# Nanobody variants against a DUF4286 domain-containing protein

The target was a DUF4286 domain-containing protein: MDVIAYEVNLFVQQAILDEYRPWLDAHVRAMCALPGFLGAEWFERSDPAAADDEVVFCVHYRLTDEAALADYFRDHAAHMRADGVARFGDRFRADRRVLRSLARY

The starting nanobody, numbered sequentially rather than by an antibody scheme, was: EVQLVESGGGLVQPGGSLTLSCAASGFTSDKIVYAWYRQAPGKKRELVAGVHFEGKTYYMDSVKGRFTISRDNAKNSVYLQMNSLRAEDTAVYYCAAADLEGGYRFYWGQGTLVTVSS

Predicted starting complex, target first:
Amino acid sequence: MDVIAYEVNLFVQQAILDEYRPWLDAHVRAMCALPGFLGAEWFERSDPAAADDEVVFCVHYRLTDEAALADYFRDHAAHMRADGVARFGDRFRADRRVLRSLARY
Amino acid sequence: EVQLVESGGGLVQPGGSLTLSCAASGFTSDKIVYAWYRQAPGKKRELVAGVHFEGKTYYMDSVKGRFTISRDNAKNSVYLQMNSLRAEDTAVYYCAAADLEGGYRFYWGQGTLVTVSS
């Protein structure tokens, strides 16, 4: 059974961090309540180093399968992304990766 | 081609009001977040207000209670009602939009100047 990791890398300006951190905590909890989500882990990237005026967060969401991730993109992604963009504008950006688990050791 | 065209800027006295408008065209999605930014001479551009495609709004602290962002999806337009204007609100105001179906790409208008002066 191939668990899916949905990796979201967030490049966040230092100036908004005090507001961004509690917002992101609530956002990750809301994501994990969506159908097909098994949980998440939130990391701060230390290497490679962030740009001087930024922090880089990485959130690994776990989903049951590729169909669950496809359902998320169809039914929820625009809504979930819009809250952050409307609140923070261009003071953060994101990139994402989709990873399929091949083994656990 | 995505275009955003601002209008409504001008000279206004302190305590006065002004409405900015932004006409949007060229989007193929209805999942658009609109925002107003401003930039005063010698200062960094700052986010003034944003509106979610479902209508939820956000404001910078210094304008809460004085400014109202709104959108009219039928007209593909976004507005900024500015009340109780102060000298520090003087800036070029930019309409901005993000298309959430295609990532975090931002589109920008040319700007409209608001001057608050006696």
């Amino acid at each position: 059974m191939d668990v899916i990791a949905y990796e979201v890398n967030l490049f966040v300006q230092q100036a908004i961090l005090d507001e961004y951190r509690p917002w992101l905590d609530a956002h990750v909890r809301a994501m994990c309540a969506l159908p097909g989500f098994l949980g998440a882990e939130w990391f701060e990237r230390s290497d490679p180093a962030a740009a001087d005026d930024e922090v880089v967060f990485c959130v690994h969401y776990r989903l049951t399968d590729e169909a669950a991730l496809a359902d998320y993109f169809r039914d929820h992604a625009a809504h979930m992304r819009a809250d952050g963009v409307a609140r923070f504008g261009d003071r953060f950006r994101a990139d994402r990766r989709v990873l399929r688990s091949l083994a656990r050791y | 081609e995505v275009q955003l065209v601002e209008s409504g800027g001008g000279l206004v006295q302190p305590g006065g009001s002004l409405t900015l408008s932004c006409a949007a065209s060229g989007f193929t999605s209805d999942k658009i977040v609109y925002a107003w930014y401003r930039q005063a001479p010698g200062k960094k551009r700052e986010l003034v207000a944003g509106v979610h495609f479902e209508g939820k709004t956000y404001y910078m602290d210094s304008v809460k209670g004085r400014f109202t962002i709104s959108r009219d999806n039928a007209k593909n337009s976004v507005y900024l009602q500015m009340n109780s204007l102060r000298a520090e609100d003087t800036a070029v105001y930019y309409c901005a939009a993000a298309d959430l179906e295609g990532g975090y790409r931002f589109y920008w208008g040319q700007g409209t100047l608001v001057t608050v002066s006696s």

All structures and binding outcomes described here were predicted, and none was measured.

## Aromatic side chains in CDR2 and CDR3

The first design carried F106Y in CDR3 and was predicted to bind far more weakly than the starting nanobody, which remained the template. F106 had rested against target V85, G89 and D90, whereas the tyrosine variant could not be placed reliably. The added hydroxyl may have been costly to bury there.

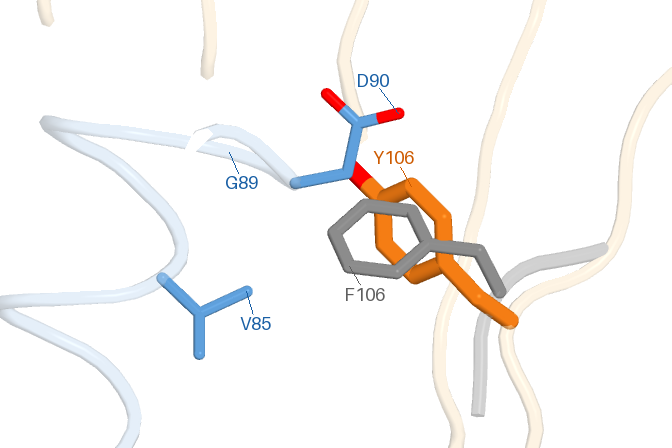
F106Y overlaid on the template's pose, with the old side chain gray, the new one orange and target V85, G89 and D90 blue. These views use one predicted model apiece and draw its polar contacts as dashes; the description keeps to bonds found in a majority of the models.

Y58Q, in CDR2, brought a large predicted loss. The tyrosine had hydrogen-bonded to target D83 and lain against A86 and R87; with glutamine, no convincing complex emerged. Glutamine can form hydrogen bonds but probably could not replace the ring's reach and flat surface.

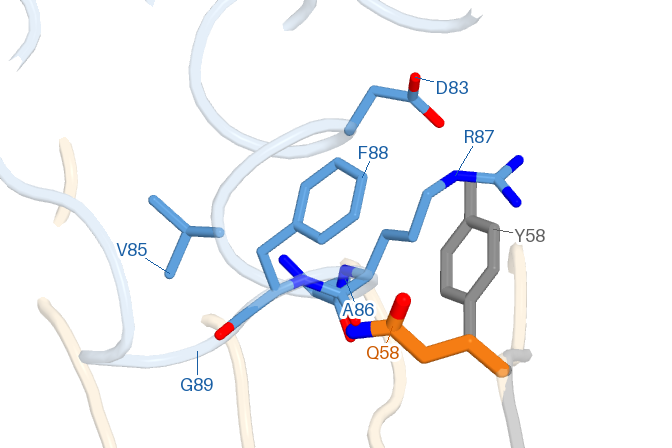
Y58Q superimposed on the template's pose near target D83, A86 and R87.

With F53A, also in CDR2, the modelled interface deteriorated sharply. F53 had covered A78, H79 and A82 on the target helix. A methyl group presumably left this patch exposed, and the binding geometry became uncertain.

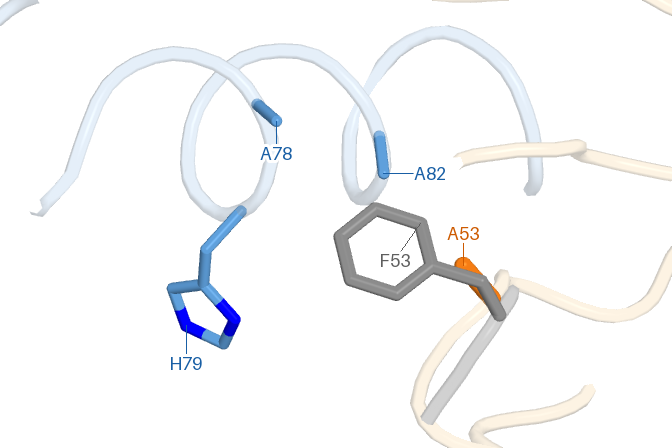
F53A laid onto the template's pose beside target A78, H79 and A82.

The F106W design was predicted to bind more tightly and became the template. Tryptophan met the same target residues, V85, G89 and D90, and its larger ring may have covered the valine and the exposed backbone at glycine more fully. Elsewhere, F53 lost contact with target H79, and L100 with target R81.

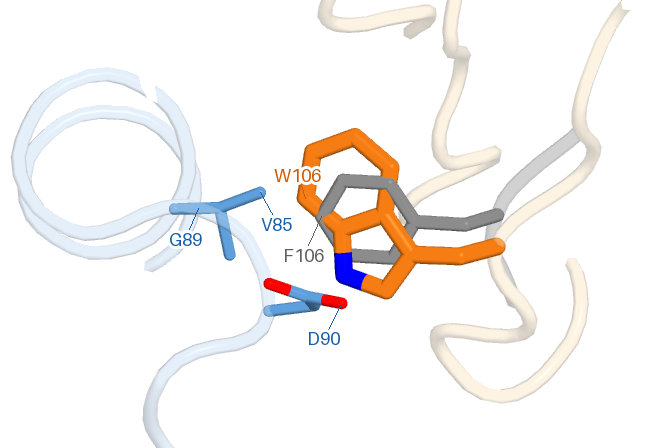
F106W against target V85, G89 and D90.

Predicted affinity was much lower after W106L, and no dependable binding mode was found. Leucine is hydrophobic but smaller and branched, suggesting that the target surface at V85, G89 and D90 called for a broad, flat partner.

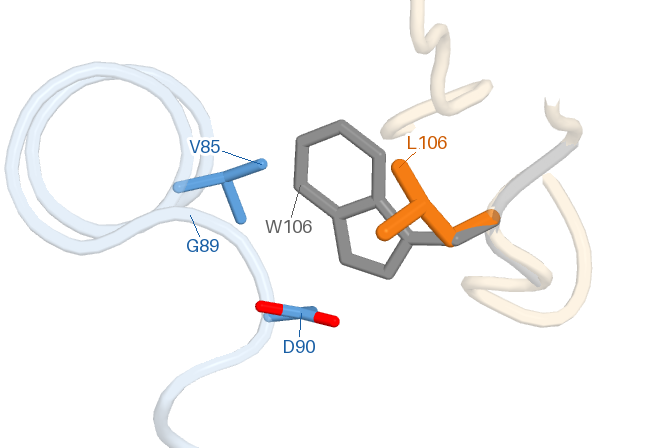
W106L overlaid on the template's pose at target V85, G89 and D90.

## Along the target helix

H52L/A98M, spanning CDR2 and CDR3, gave a predicted loss. L52 touched target A82 and A86 but lacked histidine's hydrogen bond to the backbone of target H79. M98 reached target V85, which alanine had only grazed. Framework Y37 also lost a hydrogen bond to target D90, among other shifts. Neither change could be blamed separately.

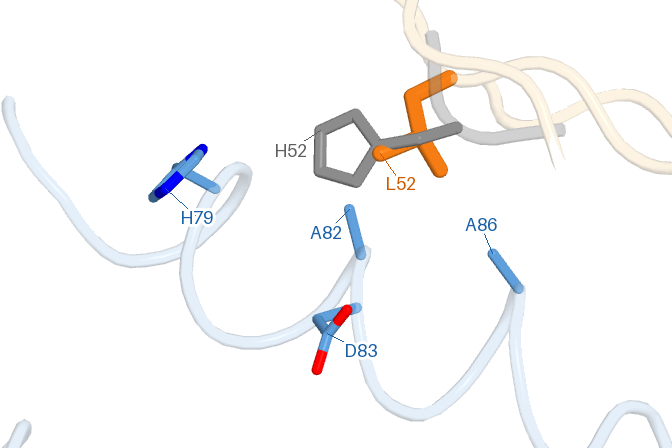
H52L among target H79, A82, D83 and A86.

The CDR3 pair A98R/Y104I was predicted to bind far more weakly and yielded no trustworthy complex. Y104 had lain against target R81, V85 and R96, hydrogen-bonding to R96. Isoleucine removed both ring and hydroxyl, while R98 would have put a bulky, charged group beside hydrophobic target V85. Either could have been responsible.

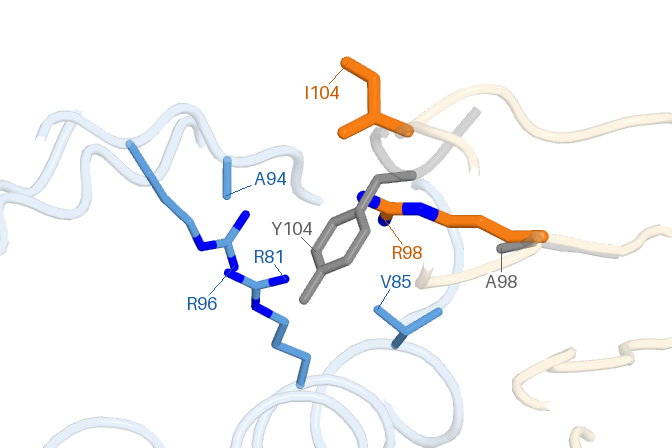
A98R/Y104I laid onto the template's pose near target R81, V85, A94 and R96.

H52I alone lowered predicted affinity. Isoleucine kept the contact with target A82 but neither touched nor hydrogen-bonded to H79. Framework L47 parted from target R91, although the L100 backbone gained a hydrogen bond to target R81. A bulky, wholly nonpolar side chain may have suited position 52 poorly.

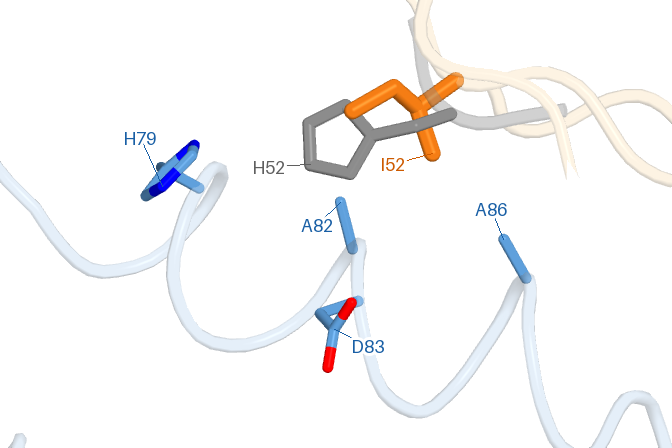
H52I beside target H79, A82, D83 and A86.

A large predicted loss followed F53Q/W106K, with the nanobody's placement unresolved. F53 had met target A78 and A82, and W106 had covered target V85, G89 and D90. Flexible polar or charged side chains were probably poor substitutes for these rings, though their effects were not separated.

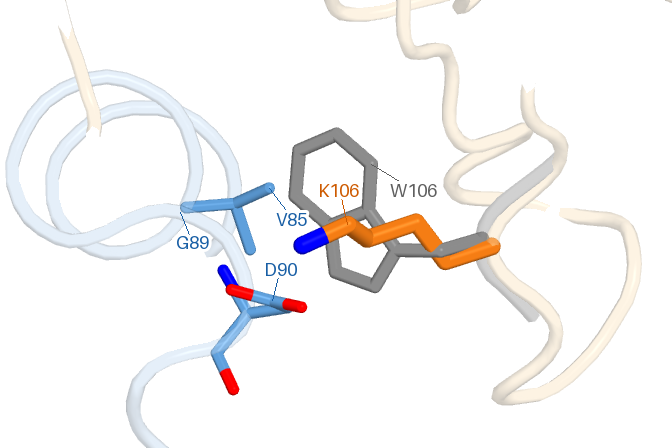
W106K superimposed on the template's pose at target V85, G89 and D90.

A98V left predicted affinity essentially unchanged and was not kept. Like alanine, valine only brushed target V85. New CDR2 contacts with target H79 and D83 may have offset those lost between L100 and target V85 and between W108 and target D90.

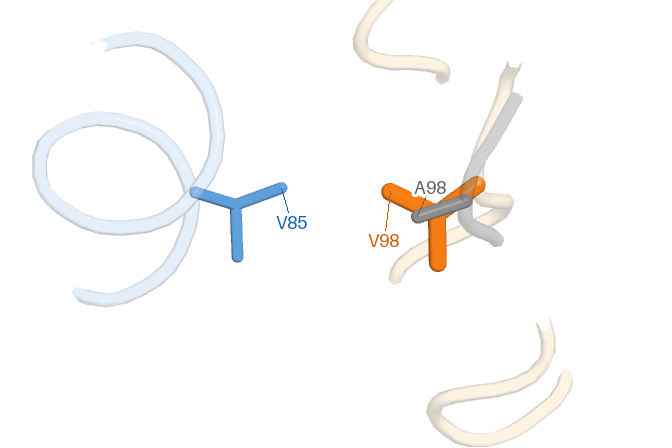
A98V next to target V85.

## The base of CDR2

With V51I, the modelled interface improved greatly, and this design became the template. Direct contacts did not explain the result, since both side chains scarcely reached target A86. The extra methylene may have adjusted the nanobody's own packing and thus its loops: F53 regained target H79, while L100 met target A78 and formed a backbone hydrogen bond to target R81.

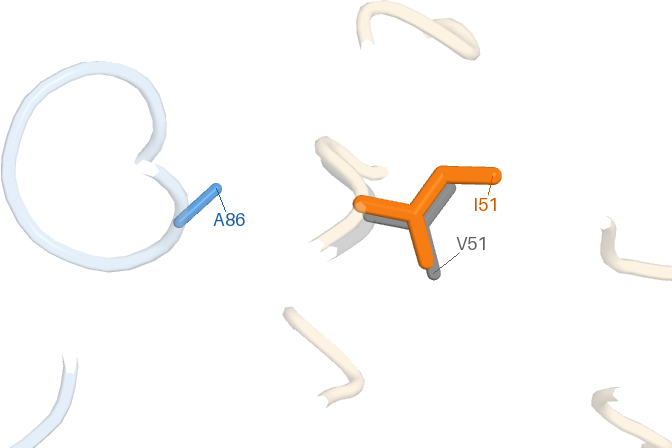
V51I near target A86.

The neighbouring change G50V was predicted to weaken binding severely. Glycine had made only glancing contact with target A86, and the valine variant found no reliable orientation. A branched side chain probably crowded the space beside the helix.

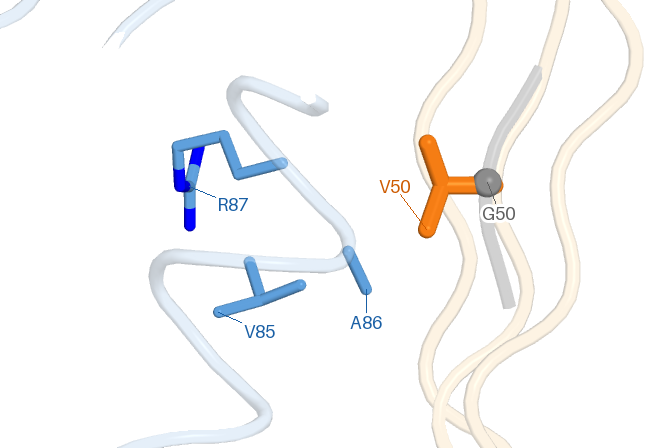
G50V overlaid on the template's pose beside target V85, A86 and R87.

G50S was predicted to bind about as well as the template, so glycine stayed. The small serine fitted against target A86 and hydrogen-bonded to its backbone. However, V33 lost target A82 and L47 lost target F88 and R91, perhaps cancelling the benefit.

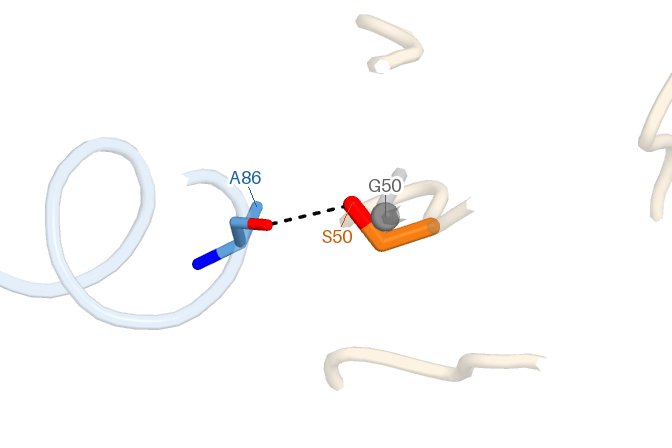
G50S beside target A86.

## CDR contacts with the helix and nearby strand

The modelled interface deteriorated with Y104D/W106F in CDR3. Y104 had spread across target R81, V85, F92, A94 and R96, whereas aspartate offered only a salt bridge to R96. F106 kept tryptophan's partners but reversed an earlier predicted gain, and K56 lost its salt bridge to target D83. Reduced aromatic surface at either position could have contributed.

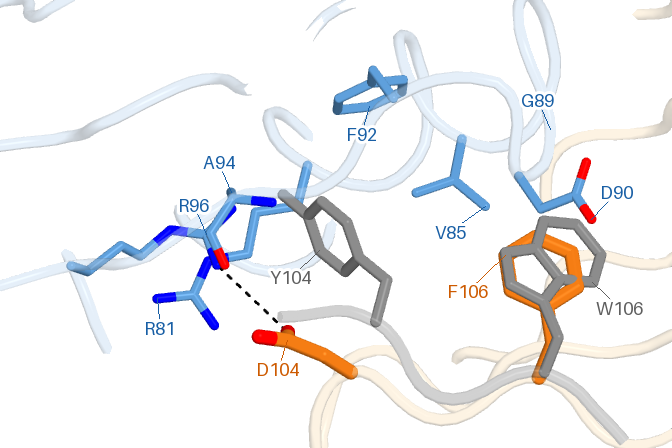
Y104D/W106F with target R81, V85, G89, D90 and R96.

H52T/A98F produced a predicted gain, and both changes entered the template. F98 settled against target V85, T52 retained target A82, and Y58 added packing against target D83. The hydrogen bond to the backbone of target H79 disappeared, so it was not indispensable; Y37 and L100 also lost hydrogen bonds. Better coverage of V85 may have outweighed these losses, or compact, polar threonine may have fitted well, but neither change was tested alone.

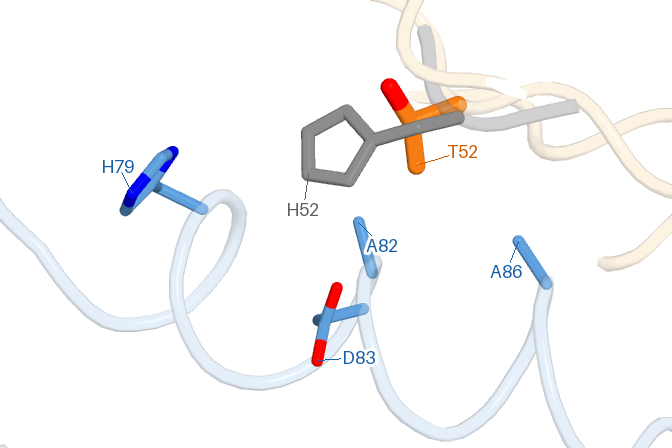
H52T among target H79, A82, D83 and A86.

Predicted affinity was lower for T52D/E54L in CDR2, and the template was retained. D52 only skimmed target A82 and A86, while L54 still touched target H79 but could not reproduce glutamate's hydrogen bond to it. That missing bond, or a new negative charge near target D83, might have explained the result.

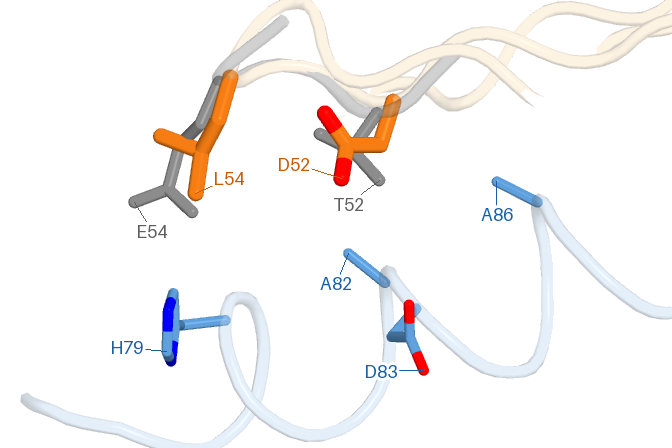
T52D/E54L facing target H79, A82, D83 and A86.

## The whole interface

The best design carried V51I/H52T/A98F/F106W, had a confidently modelled interface and was predicted to bind far more tightly than the start: EVQLVESGGGLVQPGGSLTLSCAASGFTSDKIVYAWYRQAPGKKRELVAGITFEGKTYYMDSVKGRFTISRDNAKNSVYLQMNSLRAEDTAVYYCAAFDLEGGYRWYWGQGTLVTVSS

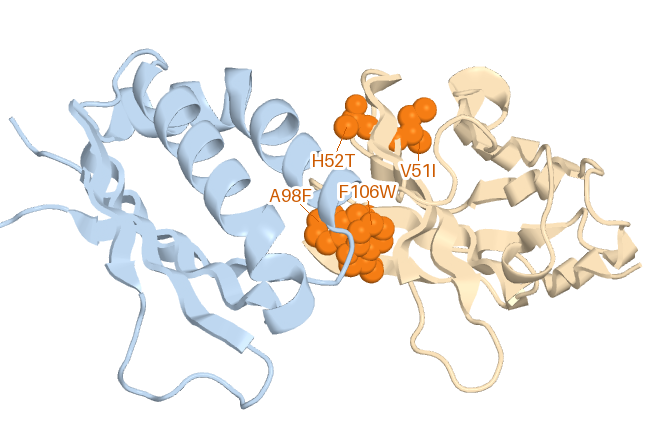
The final complex, with the target pale blue, the nanobody pale orange and the side chains of V51I/H52T/A98F/F106W as orange spheres.

The predictions favored aromatic coverage of the target helix and the loop following it. F53 lay over target A78, H79 and A82, Y58 over target D83, A86 and R87, and W106 over target V85, G89 and D90, while Y104 reached target R81 and R96. Polar contacts bordered these rings: E54 with target H79, K56 with target D83, and framework Y37 and R45 with target D90.

In the supporting positions, the predictions favored isoleucine at 51, glycine or serine at 50, and threonine at 52 together with phenylalanine at 98. They disfavored removing the rings at 53 and 58, tyrosine or leucine at 106, valine at 50, and bulky aliphatic residues at 52. Designs that introduced a charge at 52, 98, 104 or 106 also had lower predicted affinity, although each carried a second change. Overall, this target's predicted preference was for broad rings on its nonpolar patches, with small side chains where the nanobody approached the helix closely.